# Mutating a nanobody against a STAS/SEC14 domain-containing protein

A tyrosine, able both to hydrogen-bond and to offer an aromatic face, lies among the leucines and valines of a largely helical binding site. The site belongs to our target, a STAS/SEC14 domain-containing protein from Alphaproteobacteria. Every structure and binding outcome here is computed from models, and none is measured.

Target sequence: MSGTIRATVVDRLDLSVFEVSGRAPVDEYVRVIETHFPIHKSKNALWDLTQADLSDLDKSGISRIVDSANVVARYRDAGGRTAIVATRDVERVLLKIYSSLNELQGSTITYRVYDDLDDALAWFEPDYRPMNRMP

Starting nanobody: EVQLVESGGGLVQPGGSLRLSCAASGRLNSDNWIGWFRQAPGQEREFVALISVAQNFTDYSDSAKGRFTISRDNAKNTVYLQMNSLKPEDTGVYFCAAFDVEVFSPLYWGQGTQVTVSS

Predicted starting complex, target first:
Amino acid sequence: MSGTIRATVVDRLDLSVFEVSGRAPVDEYVRVIETHFPIHKSKNALWDLTQADLSDLDKSGISRIVDSANVVARYRDAGGRTAIVATRDVERVLLKIYSSLNELQGSTITYRVYDDLDDALAWFEPDYRPMNRMP
Amino acid sequence: EVQLVESGGGLVQPGGSLRLSCAASGRLNSDNWIGWFRQAPGQEREFVALISVAQNFTDYSDSAKGRFTISRDNAKNTVYLQMNSLKPEDTGVYFCAAFDVEVFSPLYWGQGTQVTVSS
Repeated sequence: MSGTIRATVVDRLDLSVFEVSGRAPVDEYVRVIETHFPIHKSKNALWDLTQADLSDLDKSGISRIVDSANVVARYRDAGGRTAIVATRDVERVLLKIYSSLNELQGSTITYRVYDDLDDALAWFEPDYRPMNRMP
Repeated sequence: EVQLVESGGGLVQPGGSLRLSCAASGRLNSDNWIGWFRQAPGQEREFVALISVAQNFTDYSDSAKGRFTISRDNAKNTVYLQMNSLKPEDTGVYFCAAFDVEVFSPLYWGQGTQVTVSS
């Protein structure tokens, strides 16, 4: 069964949250990116991959996702931040590699990769405390 | 085909230093990235440090920043991890791994070298 991507907006953080469950095809990542940002225009993004199966991603698929993110970047304010949360260390290293390559190619988005959702949320809200207070 | 061999582990007191080596027996290409990971008993492998072969990029885990330095000697086909100010929580088996951007998985793992930090 293919995976799903659920997009939500946390207005007070100027943040779009993308929760990936299972093995979503590259086309679904691209579709969600390209339909979401023109409508919601959040400065910041968080990709929660903690329930995702990333085994089908490769350089070609990641390049298509990154290209879509760059196409819609004009809808995000300057200084936009994207957090990526993945629980497996090997996947985090691969995500760091691809994020670094995209920044070297001139992306205006700052990427960080985390192993824990609360740590990622703290990047957008410095006084964030776990297990509480998403208003 | 490439084999990665770690060496340089050992027993050291808190505050001490060790230099780990990750030697490749075959040729690494410019698209490869080398990462150091560590594993304490009963725990999953933890990222420590990453270096690109071609792009002179390095990155570190939060626990490694300021204490560890990853470097590469191209002539010796070897990646180093200089570990300073060692703490008991740095104890574990240290592995190196080679990554290729063409696949979403590590290509090669080393066998690991034991680092023990205790008084």

That tyrosine is the target's Tyr98. Its hydrophobic neighbors include Val90, Val93, Leu94 and Ile97, and the site also holds the charged Lys59, Asp89 and Lys96. Mutations are always in the binder, which is numbered sequentially rather than by an antibody scheme. Each mutant is built on and compared with the reference, the best design so far.

## W33Y/V101Y/P106A

Predicted affinity following W33Y/V101Y/P106A turns out higher. In CDR3, Tyr101 keeps valine's backbone hydrogen bond to the target's Tyr98, and its longer side chain also reaches Lys59 and Leu101. In CDR1, Tyr33 retains the target's Ile97 but gives up Leu101, while Ala106 in CDR3 only grazes the target's Val90.

In the framework, the target's Asp89 trades a hydrogen bond with Phe47 for a salt bridge with Arg45. Credit cannot be divided among the mutations, and all three enter the reference.

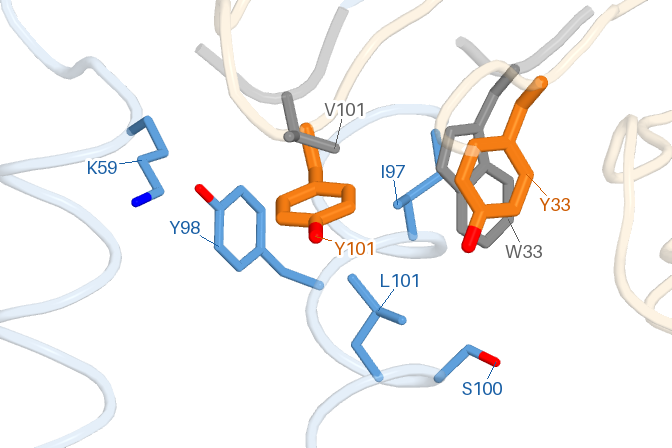
V101Y and W33Y are shown near the target's Lys59, Ile97, Tyr98 and Leu101, with old side chains gray, new ones orange and target residues blue. Only one of the repeated predictions is pictured each time, with dashes for its possible hydrogen bonds; the description keeps to bonds found in a majority of the models.

## F57Y/Y101V/S105R

Grafting F57Y/Y101V/S105R onto the reference improves its predicted grip. Tyr57 in CDR2 rests against the target's Ser100, as phenylalanine did. Val101 keeps the bond to the target's Tyr98 but loses Lys59 and Leu101, and Arg105 in CDR3 merely brushes the target's Val90 and Leu94. The contacts do not explain the gain. This mutant becomes the reference.

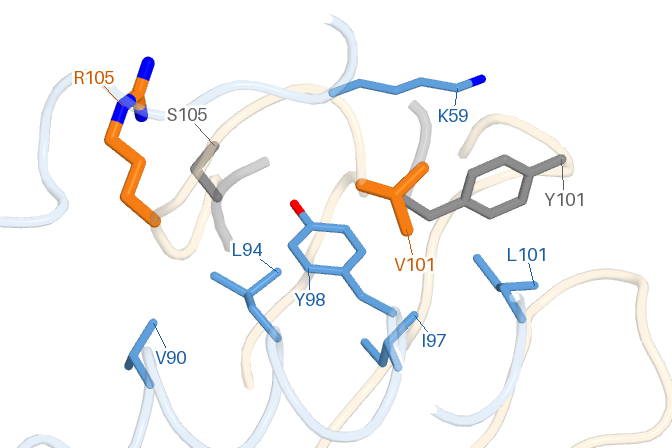
Y101V and S105R are shown with the target's Lys59, Val90, Leu94 and Tyr98.

## V101Y/E102Q/V103L

In terms of predicted binding, V101Y/E102Q/V103L is a step backward. This time Tyr101 lies against the target's Ile97 and Leu101, without the hydrogen bond to Tyr98. Gln102 still touches the target's Lys59 but lacks glutamate's backbone-to-backbone bond, and Leu103 is as peripheral as valine was.

The binder's Phe104 also loses the target's Leu54 and Glu91. Together these changes suggest a less well seated CDR3, and the reference stands.

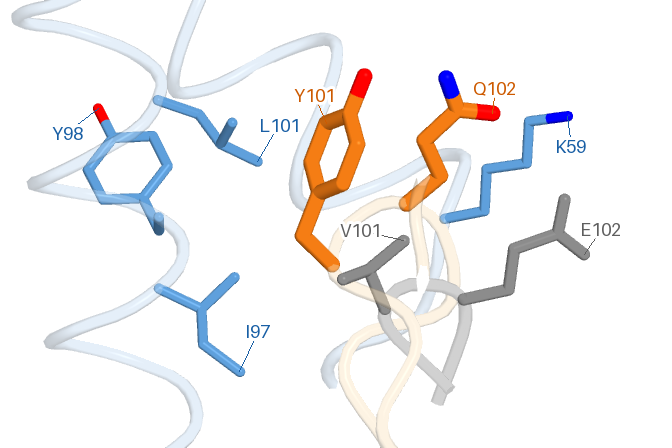
V101Y and E102Q are shown with the target's Lys59, Ile97, Tyr98 and Leu101.

## L50Y/F104W/R105Y

The sequence containing L50Y/F104W/R105Y is predicted to bind far more loosely, and no reliable complex emerges. In the reference, Leu50 of CDR2 covers the target's Val93 and Ile97. The binder's Phe104 fills a mostly hydrophobic pocket formed by the target's Leu54, Leu57, Ile62, Glu91, Leu94, Leu95 and Tyr98. Larger rings could crowd either place, though neither is tested alone, nor is the lightly engaged position 105. Nothing is kept.

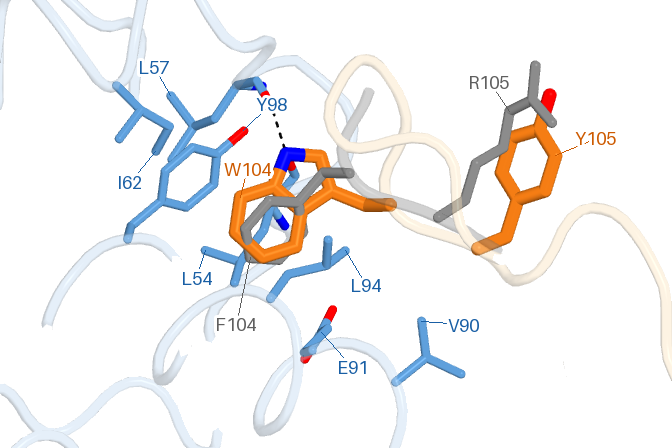
F104W and R105Y are shown with the target's Leu54, Leu57, Ile62, Val90, Leu94 and Tyr98.

## Y33I/E102Q/F104Y

The model places Y33I/E102Q/F104Y far below the reference and cannot settle on a binding mode. Ile33 removes the ring that met the target's Ile97, and Gln102 removes a charge beside its Lys59. Tyr104 would bring a hydroxyl into the pocket, which is costly unless it finds a hydrogen-bond partner. That is a plausible but unproven cause, and the reference stays.

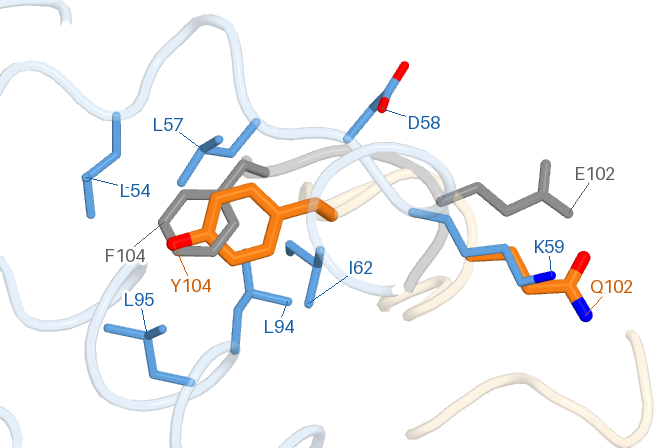
F104Y and E102Q are shown with the target's Leu54, Leu57, Lys59, Ile62, Leu94 and Leu95.

## D59N/F99Y/E102D

According to the prediction, D59N/F99Y/E102D makes the binder much worse at holding the target, leaving its placement uncertain. Asn59 in CDR2 lacks the charge for aspartate's salt bridge with the target's Lys96. Tyr99 in CDR3 adds a polar group where phenylalanine met the target's Val90, Val93 and Leu94, and Asp102 shortens the side chain beside its Lys59. Any of these might contribute, and all are dropped.

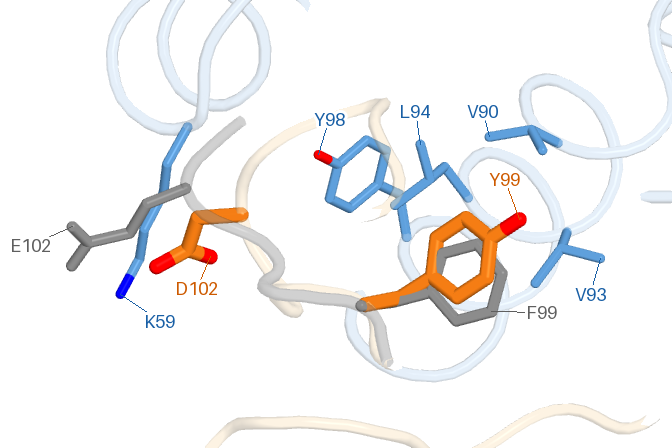
F99Y and E102D, laid onto the earlier design's pose, are shown with the target's Lys59, Val90, Val93 and Leu94.

## D100S/E102Q

Computed affinity following D100S/E102Q is about unchanged. The binder's position 100 only skims the target's Leu94, whether as aspartate or serine. Gln102 stays against the target's Lys59, although the backbone bond goes. Unless their effects cancel, neither negative charge seems essential. The reference is retained.

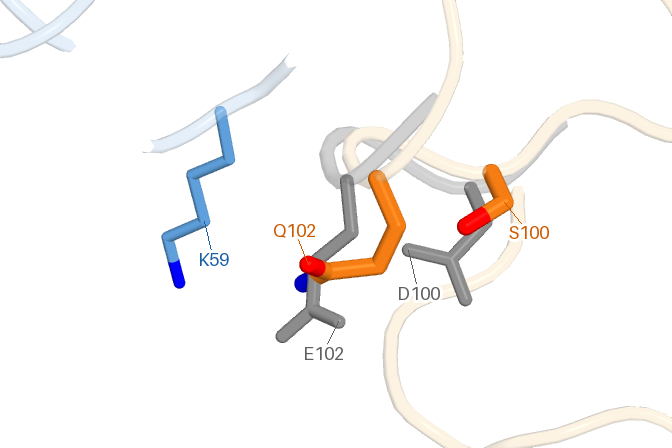
E102Q and D100S are shown with the target's Lys59.

## F99L/E102Q/V103L

Adding F99L/E102Q/V103L to the reference tightens its modelled grip. Leu99 keeps the target's Val93 but releases Val90 and Leu94, while framework Phe37 picks up Val90. Here Gln102 preserves the backbone bond to the target's Lys59, and Leu103 lightly touches its Leu57 and Asp58.

E102Q and V103L also appeared together in a mutant that fared worse, so the company a mutation keeps matters. Perhaps the smaller Leu99 lets the loop settle. All three are carried forward.

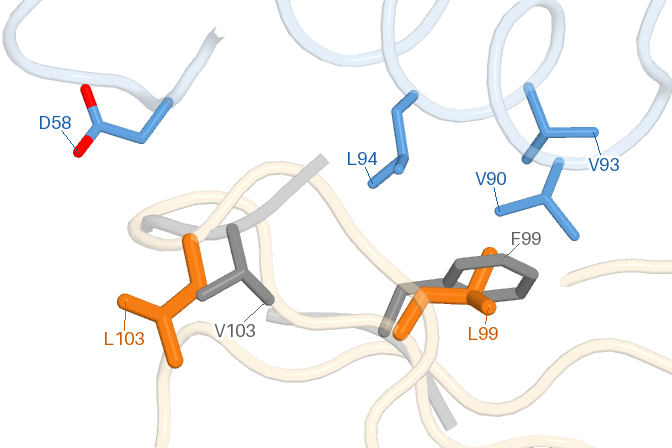
F99L and V103L are shown with the target's Asp58, Val90, Val93 and Leu94.

## N32D/A106V

For predicted binding, N32D/A106V is a large step backward. Position 32 in CDR1 has no lasting target contact before or after, and Val106 meets the target's Val90 just as alanine does. The binder's Leu99 gains the target's Leu94, but Arg45 loses its salt bridge to Asp89, which bonds to the binder's Phe47 backbone instead.

Valine's bulk may shift the framework, or the new charge may act indirectly. Neither mutation is adopted.

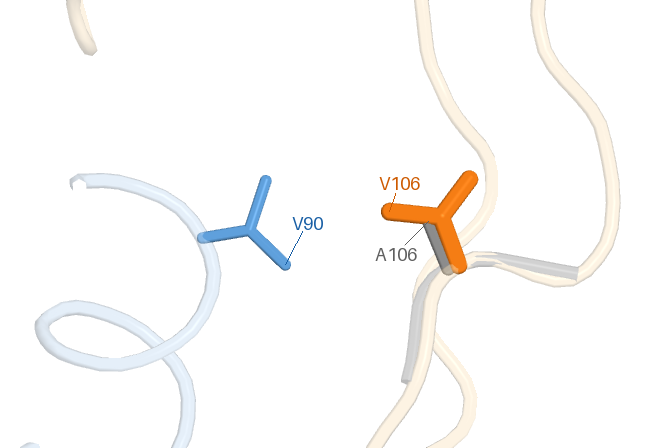
A106V is shown with the target's Val90.

## V101Y

The sequence containing V101Y alone is predicted to bind more tightly. In this reference, Val101 contacts only the target's Ile97. Tyrosine instead lies against Lys59, Tyr98 and Leu101 and restores the backbone bond to Tyr98. Elsewhere, the binder's Tyr57 gains the target's Ile97 and its Asp59 draws against Lys96, while Gln102 loses some contact with Lys59.

This gain belongs to a single mutation, probably because the ring spans surface that valine cannot. Earlier mutants show that tyrosine here does not guarantee a gain in every background. It joins the reference.

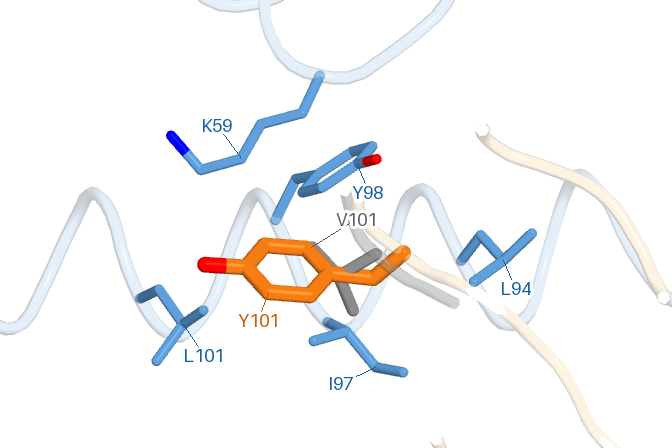
V101Y is shown with the target's Lys59, Ile97, Tyr98 and Leu101.

## D59P/R105M

The calculation puts D59P/R105M far below the reference. Pro59 touches the target's Ile97 but forfeits the salt bridge with Lys96, and the binder's Lys65 now sits near that like charge. Met105 remains as marginal as arginine. The binder's Phe37 and Leu99 lose the target's Val93, and its Leu50 loses Ile97.

Both mutants that remove Asp59 fare badly, suggesting that the target's Lys96 needs an acidic partner. The reference is unchanged.

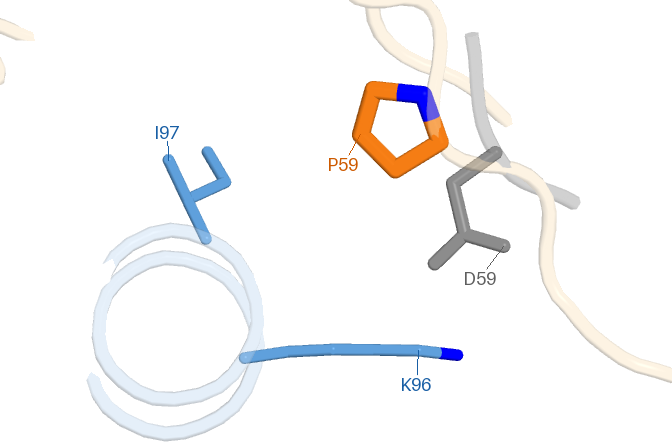
D59P is shown with the target's Lys96 and Ile97.

## Y33F/L50G/D100N

Y33F/L50G/D100N is predicted to make the binder worse at holding the target. Gly50 has no side chain and abandons the target's Val93 and Ile97. Phe33 touches both, adding Val93 to tyrosine's Ile97 contact, while Asn100 stays at the fringe of the target's Leu94. The ring may not make up for the gap or the flexibility that glycine brings. This mutant is set aside.

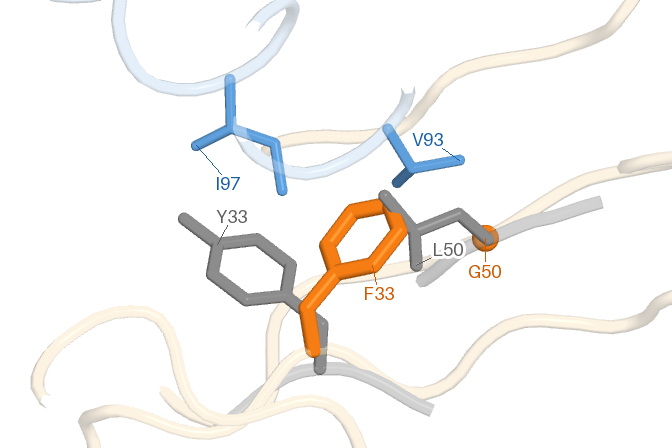
Y33F and L50G are shown with the target's Val93 and Ile97.

## F104R/R105K

Predicted affinity following F104R/R105K is far lower, with no dependable bound arrangement. Lys105 is a conservative change at a marginal position. Arg104, however, would place a charge among the target's pocket leucines and Ile62 in place of a nonpolar ring, making it the likelier cause. The reference keeps Phe104 and Arg105.

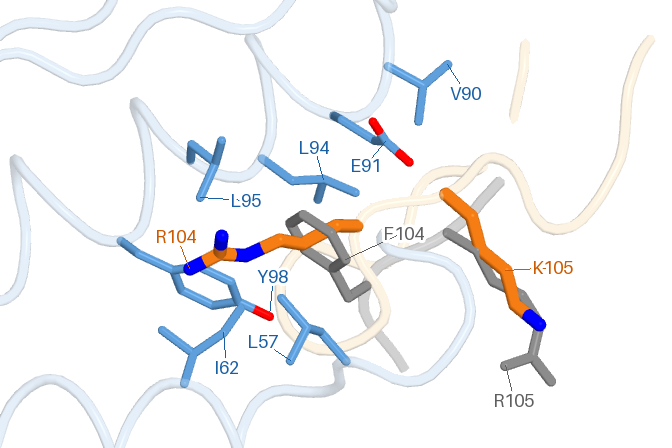
F104R and R105K, laid onto the earlier design's pose, are shown with the target's Leu57, Ile62, Val90, Leu94 and Leu95.

## L50P/D100S

Introducing L50P/D100S improves the computed grip. Pro50 keeps the target's Val93 but releases Ile97, and Ser100 still only skims its Leu94. The binder's Phe47 gains the target's Lys96 and Gln102 regains contact with Lys59, while Asp59, Leu99 and Phe104 each shed some contact.

These exchanges do not clearly explain the gain. Unlike glycine, proline offers a compact, rigid hydrophobic surface, which may suit this spot. Both mutations enter the reference.

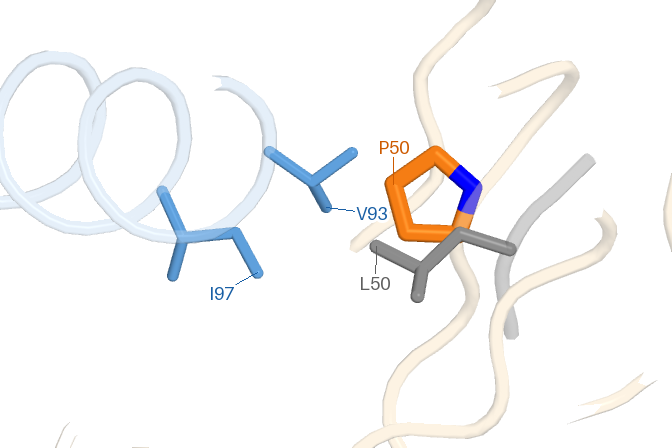
L50P is shown with the target's Val93 and Ile97.

## Y57R

In predicted binding, Y57R is a major loss, and the model finds no convincing complex. The binder's Tyr57 had lain across the target's Ile97 and Ser100. Arginine replaces that ring with a flexible, positive side chain near the target's Lys96. Lost packing and repulsion are both plausible, and since this mutation stands alone, the loss is its own. Tyr57 stays.

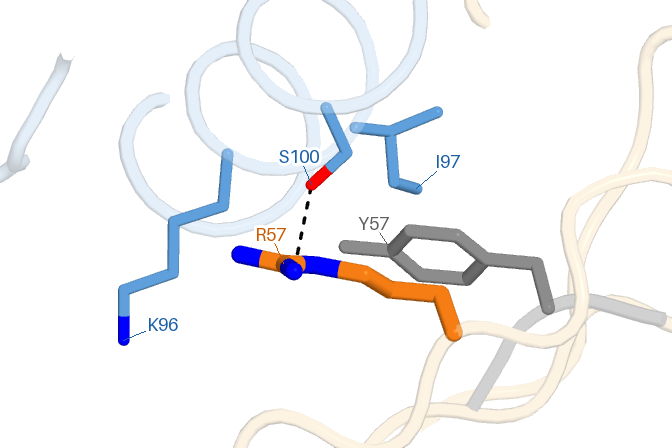
Y57R is shown with the target's Lys96, Ile97 and Ser100.

## S100L/Y101R/A106V

The sequence containing S100L/Y101R/A106V is expected to bind far more loosely, with no well-defined position on the target. Arg101 removes the ring beside the target's Tyr98 and could repel its Lys59. Leu100 and Val106 add bulk near the target's Leu94 and Val90. The causes cannot be separated, and none of these mutations is kept.

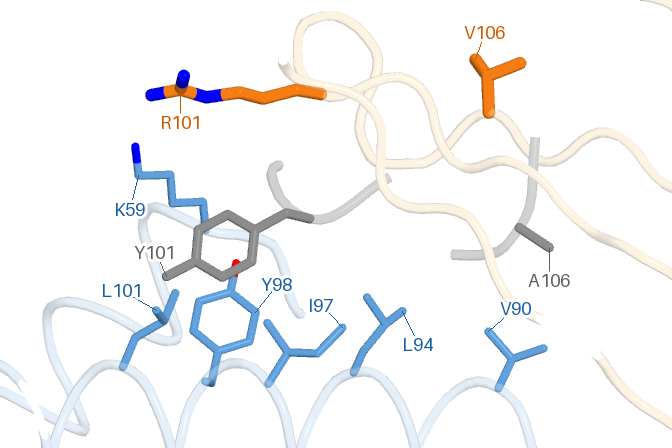
Y101R and A106V, laid onto the earlier design's pose, are shown with the target's Lys59, Val90, Leu94 and Tyr98.

## What this target wants from a binder

The best design overall carries W33Y/L50P/F57Y/F99L/D100S/V101Y/E102Q/V103L/S105R/P106A. It is predicted to bind far better than the starting nanobody, and its interface is modelled with confidence.

Final sequence: EVQLVESGGGLVQPGGSLRLSCAASGRLNSDNYIGWFRQAPGQEREFVAPISVAQNYTDYSDSAKGRFTISRDNAKNTVYLQMNSLKPEDTGVYFCAALSYQLFRALYWGQGTQVTVSS

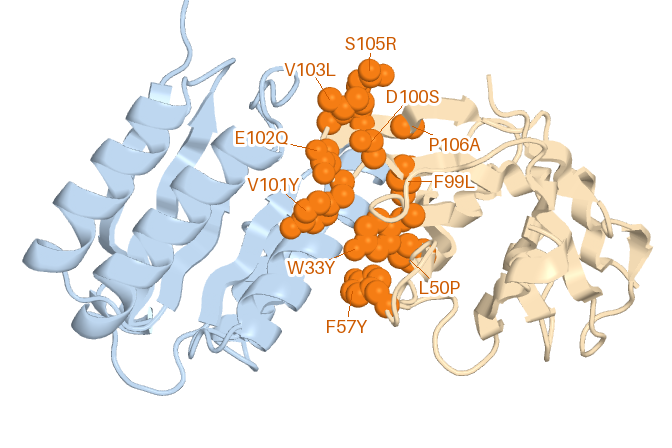
The final complex is shown with the target pale blue, the binder pale orange and the side chains that differ from the start as orange spheres.

The predictions favor a CDR3 anchored by Phe104 in the target's leucine-rich pocket. Beside it, Tyr101 covers and hydrogen-bonds to the target's Tyr98, and Gln102 bonds backbone to backbone with its Lys59. Aromatic rings at binder positions 33 and 57 suit the target's Ile97. The modest hydrophobic side chains of Pro50, Leu99 and Ala106 suit its Val93 and Val90, supported by framework Phe37, Phe47 and Trp109. Salt bridges join the binder's Asp59 to Lys96 and its Arg45 to Asp89.

The clearest prediction of what to avoid is arginine at binder position 57. Evidence from combined mutations also argues against larger or more polar residues at 104, arginine at 101, losing the acid at 59, glycine or tyrosine at 50, and valine at 106.